# Designing a nanobody against a MIP18 family-like protein

The target is a MIP18 family-like domain-containing protein from Chloroflexota: MEQVKTEDGLREALRAVIDPEIGMNVVELGLIRGIEIEPDRGHIIMIMTTPFCPYAPALLEQSRRTSQEYLGVPTTIEMGLEMWDPSMMEEGAADDWGLF

The starting nanobody, numbered sequentially along its chain: EVQLVESGGGLVQPGGSLRLSCAASGFTFSSGRMAWFRQAPGKEREGVSGIISVIGFAYYADSVKGRFTISSDNAKNTVYLQMNSLRPEDTAVYYCARREPTPGRRTGEEAWDYWGKGTLVTVSS

Predicted structure:
């Protein structure tokens, strides 16, 4: 185990996980609400943009698997309790519309 | 095939209201982004308002904030632009546009994949 795994590195890896309805990644949407990294395990807290998202099981599993591949240790995920709000998106993510 | 058909344009007096509609077909309506653009005579086409229907998130140009409201009706595959407190400067051809939910940050007018033919709005005494 030579490489130090960090929360920032994990967030970069998670940018590969795309919400198929919006076309934005789960990090820029602000869906990753908690990251716990231990030497022998990882845990992710994630939310959805809507409470009735039909893609939630797939997005959760894809995020878990992507995190586990980055961390190299058993990784779990849970759906957080926060209600998603557009202010949770990364600064500039919504501005990159090509509208303005 | 993707089709976007605008309607609801016309002549209106300053201070008046008008509601534009964009009937959409040929794609999963709730996905991606929809927007209104406008082009006044002698000017470049400019963004007016946009919406991400699945989350109800709407954007507005500063010049129209508080006067215009974008909305969608997923059951009718239609995007609306409610235009209130209209000014002569709002005179333009209004275009509906669609951006597919593909990953990556695209900027400018070229980020929009499909365009309607436009509907004319004239604000004049």
């Amino acid at each position: 185990m030579e490489q130090v795994k960090t929360e920032d590195g994990l967030r970069e890896a998670l940018r590969a996980v795309i919400d198929p309805e919006i076309g934005m990644n789960v990090v820029e949407l602000g869906l990753i609400r908690g990251i716990e990294i231990e030497p022998d395990r990882g845990h992710i807290i994630m939310i959805m943009t809507t409470p009735f998202c039909p893609y939630a099981p797939a997005l959760l599993e894809q995020s878990r698997r992507t995190s586990q591949e980055y961390l190299g240790v058993p990784t779990t995920i849970e759906m957080g309790l926060e209600m998603w709000d557009p202010s949770m998106m990364e600064e500039g993510a919504a501005d990159d519309w090509g509208l303005f | 095939e993707v089709q976007l058909v605008e309607s609801g344009g016309g002549l209106v007096q300053p201070g008046g209201s008008l509601r534009l509609s964009c009937a959409a077909s040929g794609f999963t309506f709730s996905s991606g982004r929809m927007a209104w653009f406008r082009q006044a005579p002698g000017k470049e086409r400019e963004g007016v308002s946009g919406i991400i229907s699945v989350i109800g998130f709407a954007y507005y140009a500063d010049s129209v904030k508080g006067r215009f409201t974008i909305s969608s009706d997923n059951a009718k595959n239609t995007v609306y632009l409610q235009m209130n407190s209209l000014r002569p400067e709002d005179t333009a051809v209004y275009y509906c546009a669609r951006r597919e939910p593909t990953p990556g940050r695209r900027t400018g007018e070229e980020a929009w994949d499909y365009w309607g033919k436009g509907t004319l709005v004239t604000v004049s005494s």

All structures and binding changes here are computed predictions, not measurements.

## The three binding loops

What happens when the binder's CDR3 residue Arg105 becomes Leu? The replacement is predicted to weaken binding, so Arg105 stays. Arginine forms salt bridges with target Glu28 and Asp96, whereas the leucine variant cannot be docked with confidence. This acidic patch probably needs a positive partner.

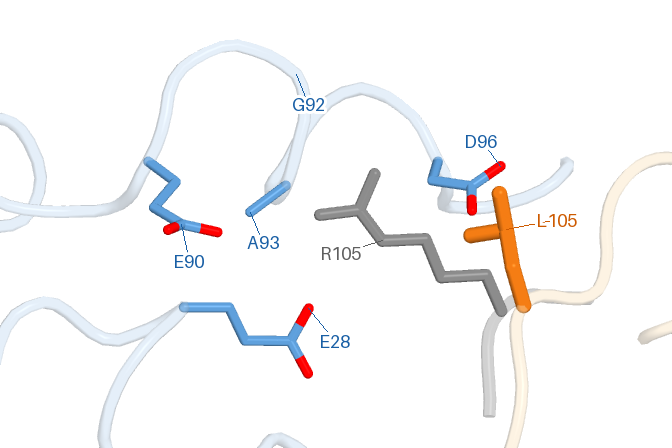
Arg105 to Leu, laid onto the earlier pose near Glu28 and Asp96, with the old side chain gray, the new one orange and target residues blue. The close-ups each come from a single predicted structure, whose polar contacts are dashed; the text goes by what most predictions agree on, which may be fewer bonds.

How do Thr28 to Pro and Ser30 to Arg in CDR1 fare with Tyr59 to Trp in CDR2? The trio outperforms the start in silico and becomes the working design. Arg30 turns a glancing contact with target Glu21 into a salt bridge, and Trp59 lies against target Leu99 and Phe100, where tyrosine met Trp97 and Leu99. Position 28 makes no stable contact either way. Charge pairing and a larger ring may both help, but neither is tested alone.

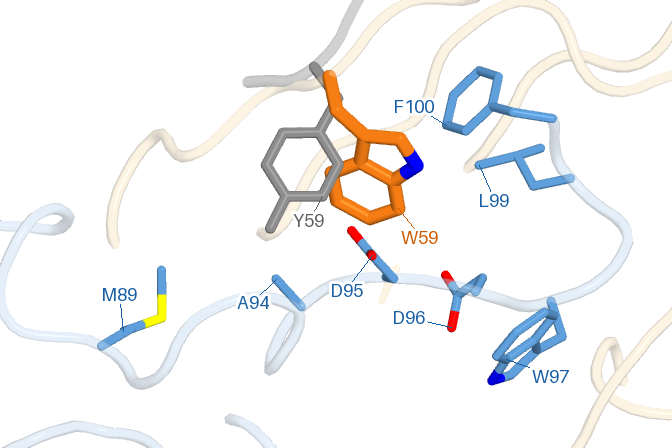
Tyr59 to Trp near target Trp97, Leu99 and Phe100.

What about Val54 to Phe with Ile55 to Ala, both in CDR2? This step scores below the working design and is dropped. Phe54 adds target Glu21 to valine's contact with Ile22, but Ala55 loses isoleucine's hold on target Trp84. That lost hydrophobic packing may outweigh the gain.

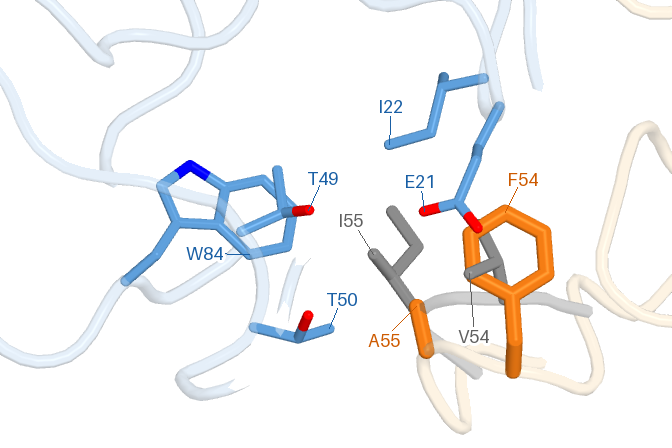
Val54 to Phe and Ile55 to Ala near target Glu21, Ile22 and Trp84.

How does Val54 to Ala do alongside Trp112 to Tyr in CDR3? The pair is predicted to be helpful and is carried forward. Ala54 rests on target Glu21 instead of Ile22, and binder Pro101 gains target Pro20. Trp112 only grazed target Leu99, and Tyr112 has no stable contact in this model. The smaller side chains may let the loops settle closer, though their effects cannot be separated.

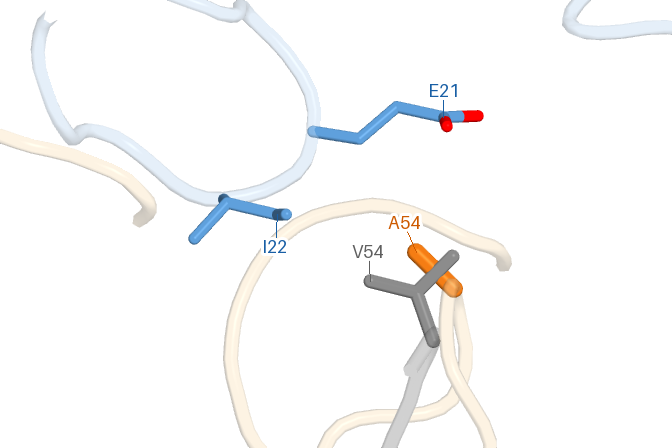
Val54 to Ala beside target Glu21 and Ile22.

## CDR3 and the target's C-terminal stretch

What does Arg105 to Lys do? It is predicted to strengthen binding, and Lys105 joins the working design. Arginine by now lies against target Asp95 and Asp96. Lysine still touches Asp96 and adds an Asp95 salt bridge, a hydrogen bond to the Gly92 backbone and packing on Ala93. Its compact charged tip seems to suit this site.

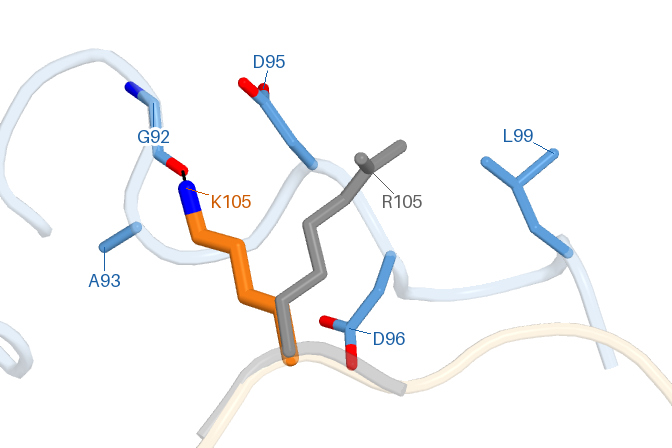
Arg105 to Lys among target Gly92, Ala93, Asp95 and Asp96.

What follows from Tyr112 to Leu? The variant underperforms badly in silico and is discarded. In the working design, Tyr112 now packs against target Phe100 and hydrogen-bonds to its backbone. Leucine keeps neither contact, the pose shifts, and framework Phe37 also leaves Phe100. A ring bearing a hydrogen-bond donor appears to secure the target's tail.

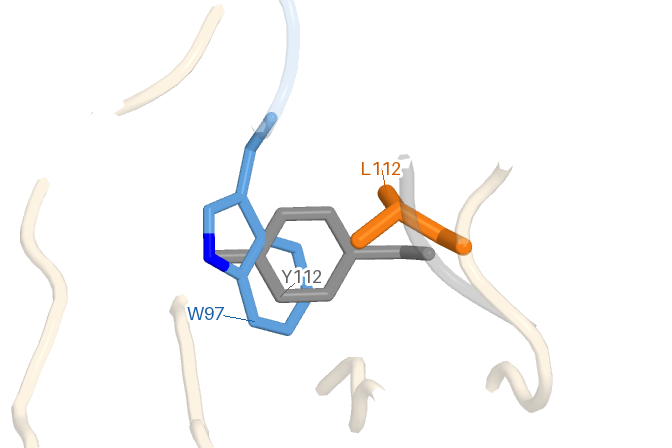
Tyr112 to Leu, with the old binder laid onto the new pose and target Trp97 drawn.

How do Ala54 to Val, Thr102 to Gly and Lys105 to Arg fare together? They score far below the working design, which stands. Val54 regains target Ile22, while Arg105 keeps the Gly92 and Asp95 bonds but loses Ala93. Position 102 only skims the target either way, yet neighbouring Pro103 leaves target Ile18. Glycine may loosen CDR3, but the step also undoes two earlier replacements, so the cause is uncertain.

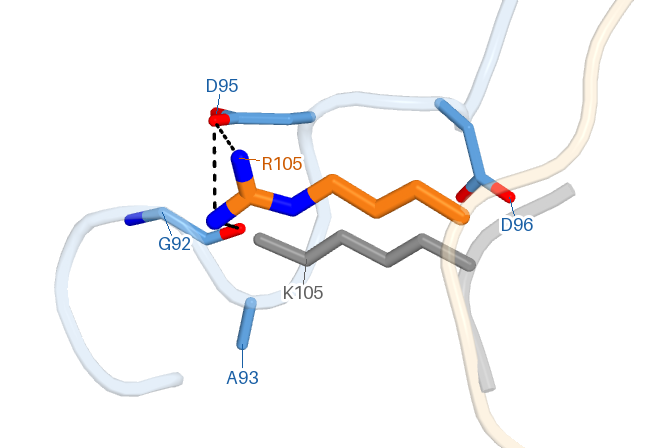
Lys105 to Arg near target Gly92, Ala93, Asp95 and Asp96.

## Around target Asp96 and Glu21

What comes of Arg33 to Tyr in CDR1 with Gly50 to Val in CDR2? The pair is predicted to be very harmful and is rejected. Tyr33 packs and hydrogen-bonds with target Ile22 and Trp97, but gives up arginine's salt bridge to Asp96. Val50, like glycine, hardly meets the target, and binder Phe37 and Trp59 both lose target Phe100. Lost charge or added bulk could be responsible.

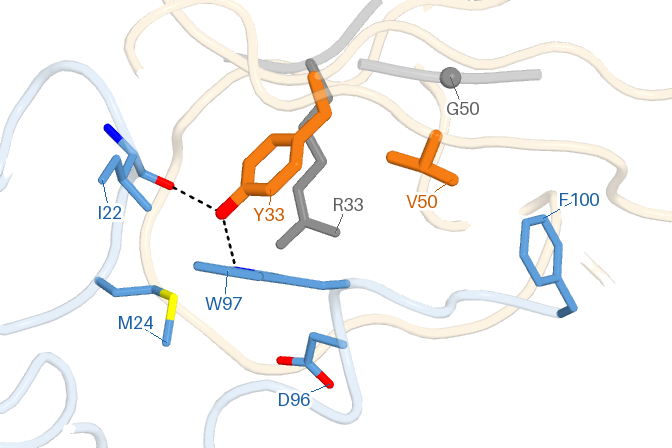
Arg33 to Tyr and Gly50 to Val near target Ile22, Asp96, Trp97 and Phe100.

And Arg106 to Gly, in CDR3? It underperforms in silico, so arginine remains. The backbone hydrogen bond to target Asp96 disappears, and binder Lys105 loses target Gly92 and Ala93. Glycine could form the same backbone bond in principle, so its flexibility may be unsettling the loop.

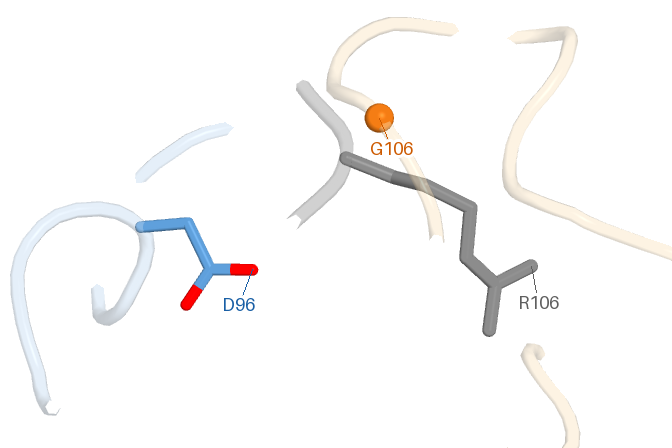
Arg106 to Gly beside target Asp96.

What does Arg33 to Ser do alone? It is predicted to weaken binding sharply and is not kept. Serine touches target Trp97 but cannot replace the Asp96 salt bridge, and binder Lys105 again loses target Gly92 and Ala93. This single replacement suggests that a long, positive side chain at 33 supports the surrounding interface.

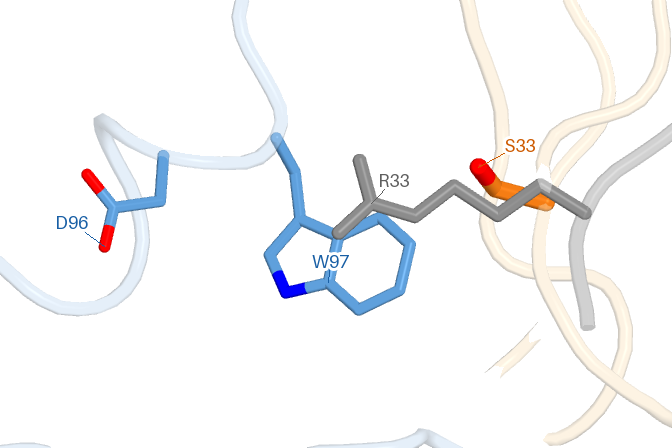
Arg33 to Ser near target Asp96 and Trp97.

How do Arg30 to His and Arg106 to His compare with the working design? They score below it, and both arginines stay. His30 holds target Glu21 with a hydrogen bond in place of a salt bridge, while His106 loses the backbone bond to target Asp96. Histidine is shorter and mostly neutral, which could matter at either site.

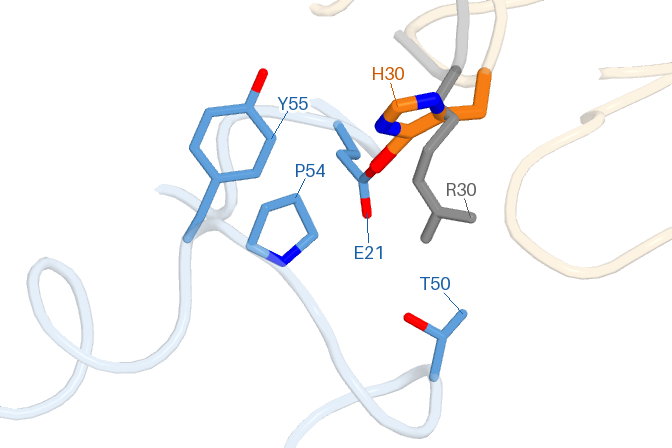
Arg30 to His near target Glu21, Thr50 and Tyr55.

## The CDR1 and CDR2 side

What is the effect of Ser53 to Trp in CDR2? It is predicted to be harmless but no improvement, so serine is retained. Neither residue makes a lasting contact with the target, which probably explains why the bulk is tolerated. New contacts elsewhere, including binder Arg30 with target Thr50, bring no net gain.

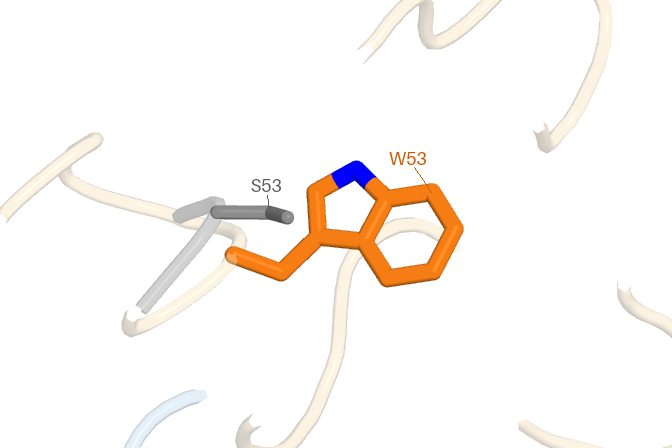
Ser53 to Trp, with no target residue close enough to draw.

What about Ser31 to His in CDR1, with Gly50 to Phe and Ile55 to Asn? The combination scores far below the working design and is set aside. Ser31 and Gly50 only brushed the target, while Ile55 lay against target Trp84 and Trp97. The variant has no reliable pose, so crowding at 50 and lost hydrophobic packing at 55 are only possible explanations.

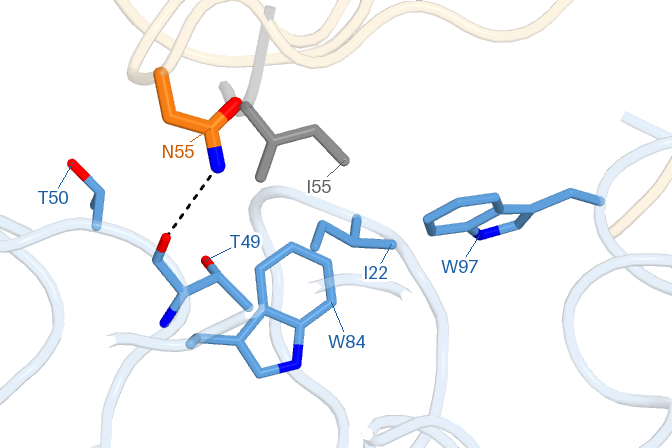
Ile55 to Asn near target Ile22, Trp84 and Trp97.

How does Ser31 to Asn fare? It is predicted to be harmful, so Ser31 stays. Serine merely grazes target Pro20 and Glu21, whereas asparagine hydrogen-bonds to target Tyr55 and the Pro20 backbone and packs on Glu21. Binder Arg106 loses its bond to target Asp96, but the contacts do not clearly explain the decline.

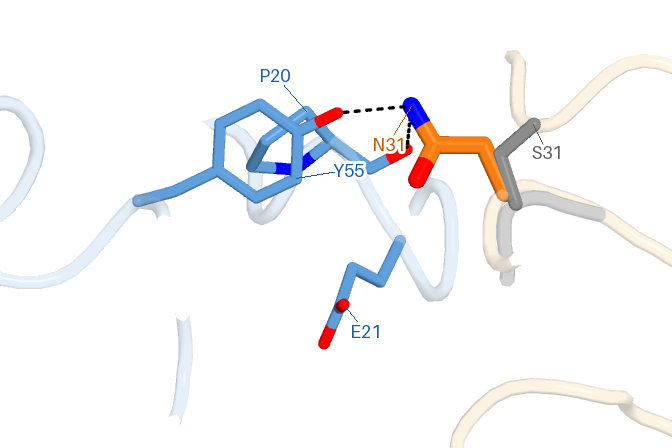
Ser31 to Asn near target Pro20, Glu21 and Tyr55.

What happens with Pro28 to Asn, Phe57 to Leu in CDR2 and Thr102 to Ala? This step underperforms by a wide margin in silico and is abandoned. Positions 28 and 102 remain peripheral, but Leu57 meets target Pro86 and Met89 where phenylalanine met Trp97. The pose shifts, and binder Ile55 loses Trp97 too. Losing aromatic packing is a plausible, unisolated cause.

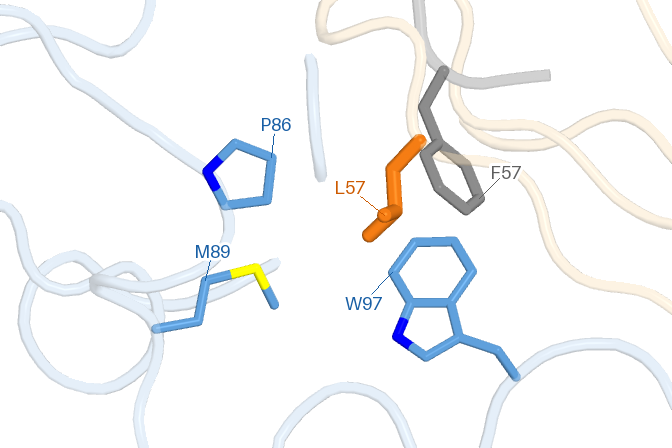
Phe57 to Leu near target Pro86, Met89 and Trp97.

## Where CDR1 and CDR3 meet the target

How do Arg33 to Gly and Pro101 to Phe in CDR3 perform? They are predicted to weaken binding greatly, and neither is adopted. Arg33 paired with target Asp96 and Pro101 rested on target Pro20, but the variant yields no dependable pose. That fits the other losses of Arg33, although swapping rigid proline for a bulky ring may contribute.

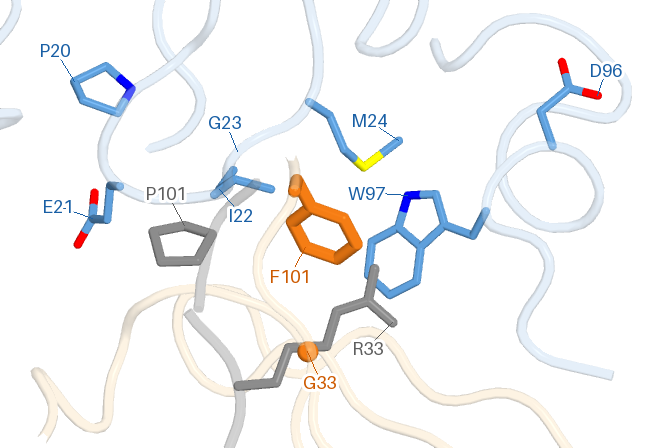
Pro101 to Phe and Arg33 to Gly near target Pro20, Ile22, Asp96 and Trp97.

What does Arg106 to Pro do? It scores far below the working design, which is unchanged. The backbone bond to target Asp96 goes, as do binder Lys105's contacts with target Gly92, Ala93 and Asp95. Proline lacks an amide hydrogen and restricts the backbone, so it probably distorts this part of CDR3.

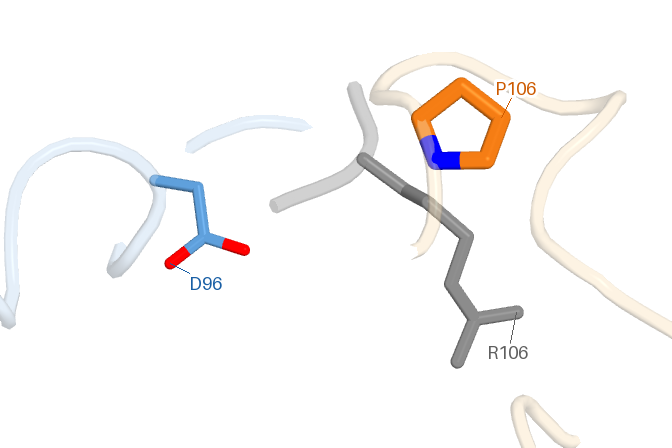
Arg106 to Pro beside target Asp96.

## What this target wants from a binder

The best design carries Pro28, Arg30, Ala54, Trp59, Lys105 and Tyr112. It scores far above the start, with a confidently modelled interface: EVQLVESGGGLVQPGGSLRLSCAASGFPFRSGRMAWFRQAPGKEREGVSGIISAIGFAWYADSVKGRFTISSDNAKNTVYLQMNSLRPEDTAVYYCARREPTPGKRTGEEAYDYWGKGTLVTVSS

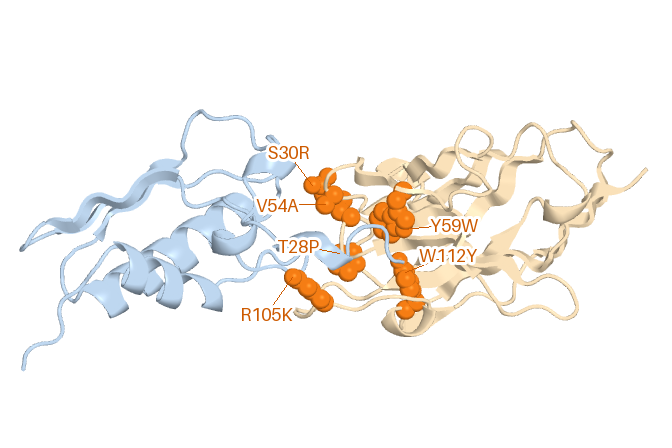
The final complex, with the target pale blue, the binder pale orange and side chains that differ from the start as orange spheres.

The predictions favor positive side chains facing the target's acidic residues: Arg30 at Glu21, Arg33 and Arg99 at Asp96, and Lys105 at Asp95. Single replacements support Arg33 and Lys105 most directly. Backbone hydrogen bonds from binder Gly32, Arg106 and Gly108 to target Glu21, Asp96 and Leu99 add to this network.

They also favor hydrophobic cover for the target's rings. Binder Ile52, Ile55 and Phe57 meet Trp97, with Ile55 also reaching Trp84, while aromatic Phe37, Trp59 and Tyr112 gather around Phe100. Binder Pro101 and Pro103 rest on target Pro20 and Ile18.

Small residues appear preferable at binder positions 31, 50 and 54, although the evidence for 50 and 54 comes from combined steps. The predictions argue against removing the charge at 33 or 105, placing glycine or proline at 106, or replacing Tyr112 with leucine. Extra contacts alone, as Asn31 shows, do not ensure stronger predicted binding.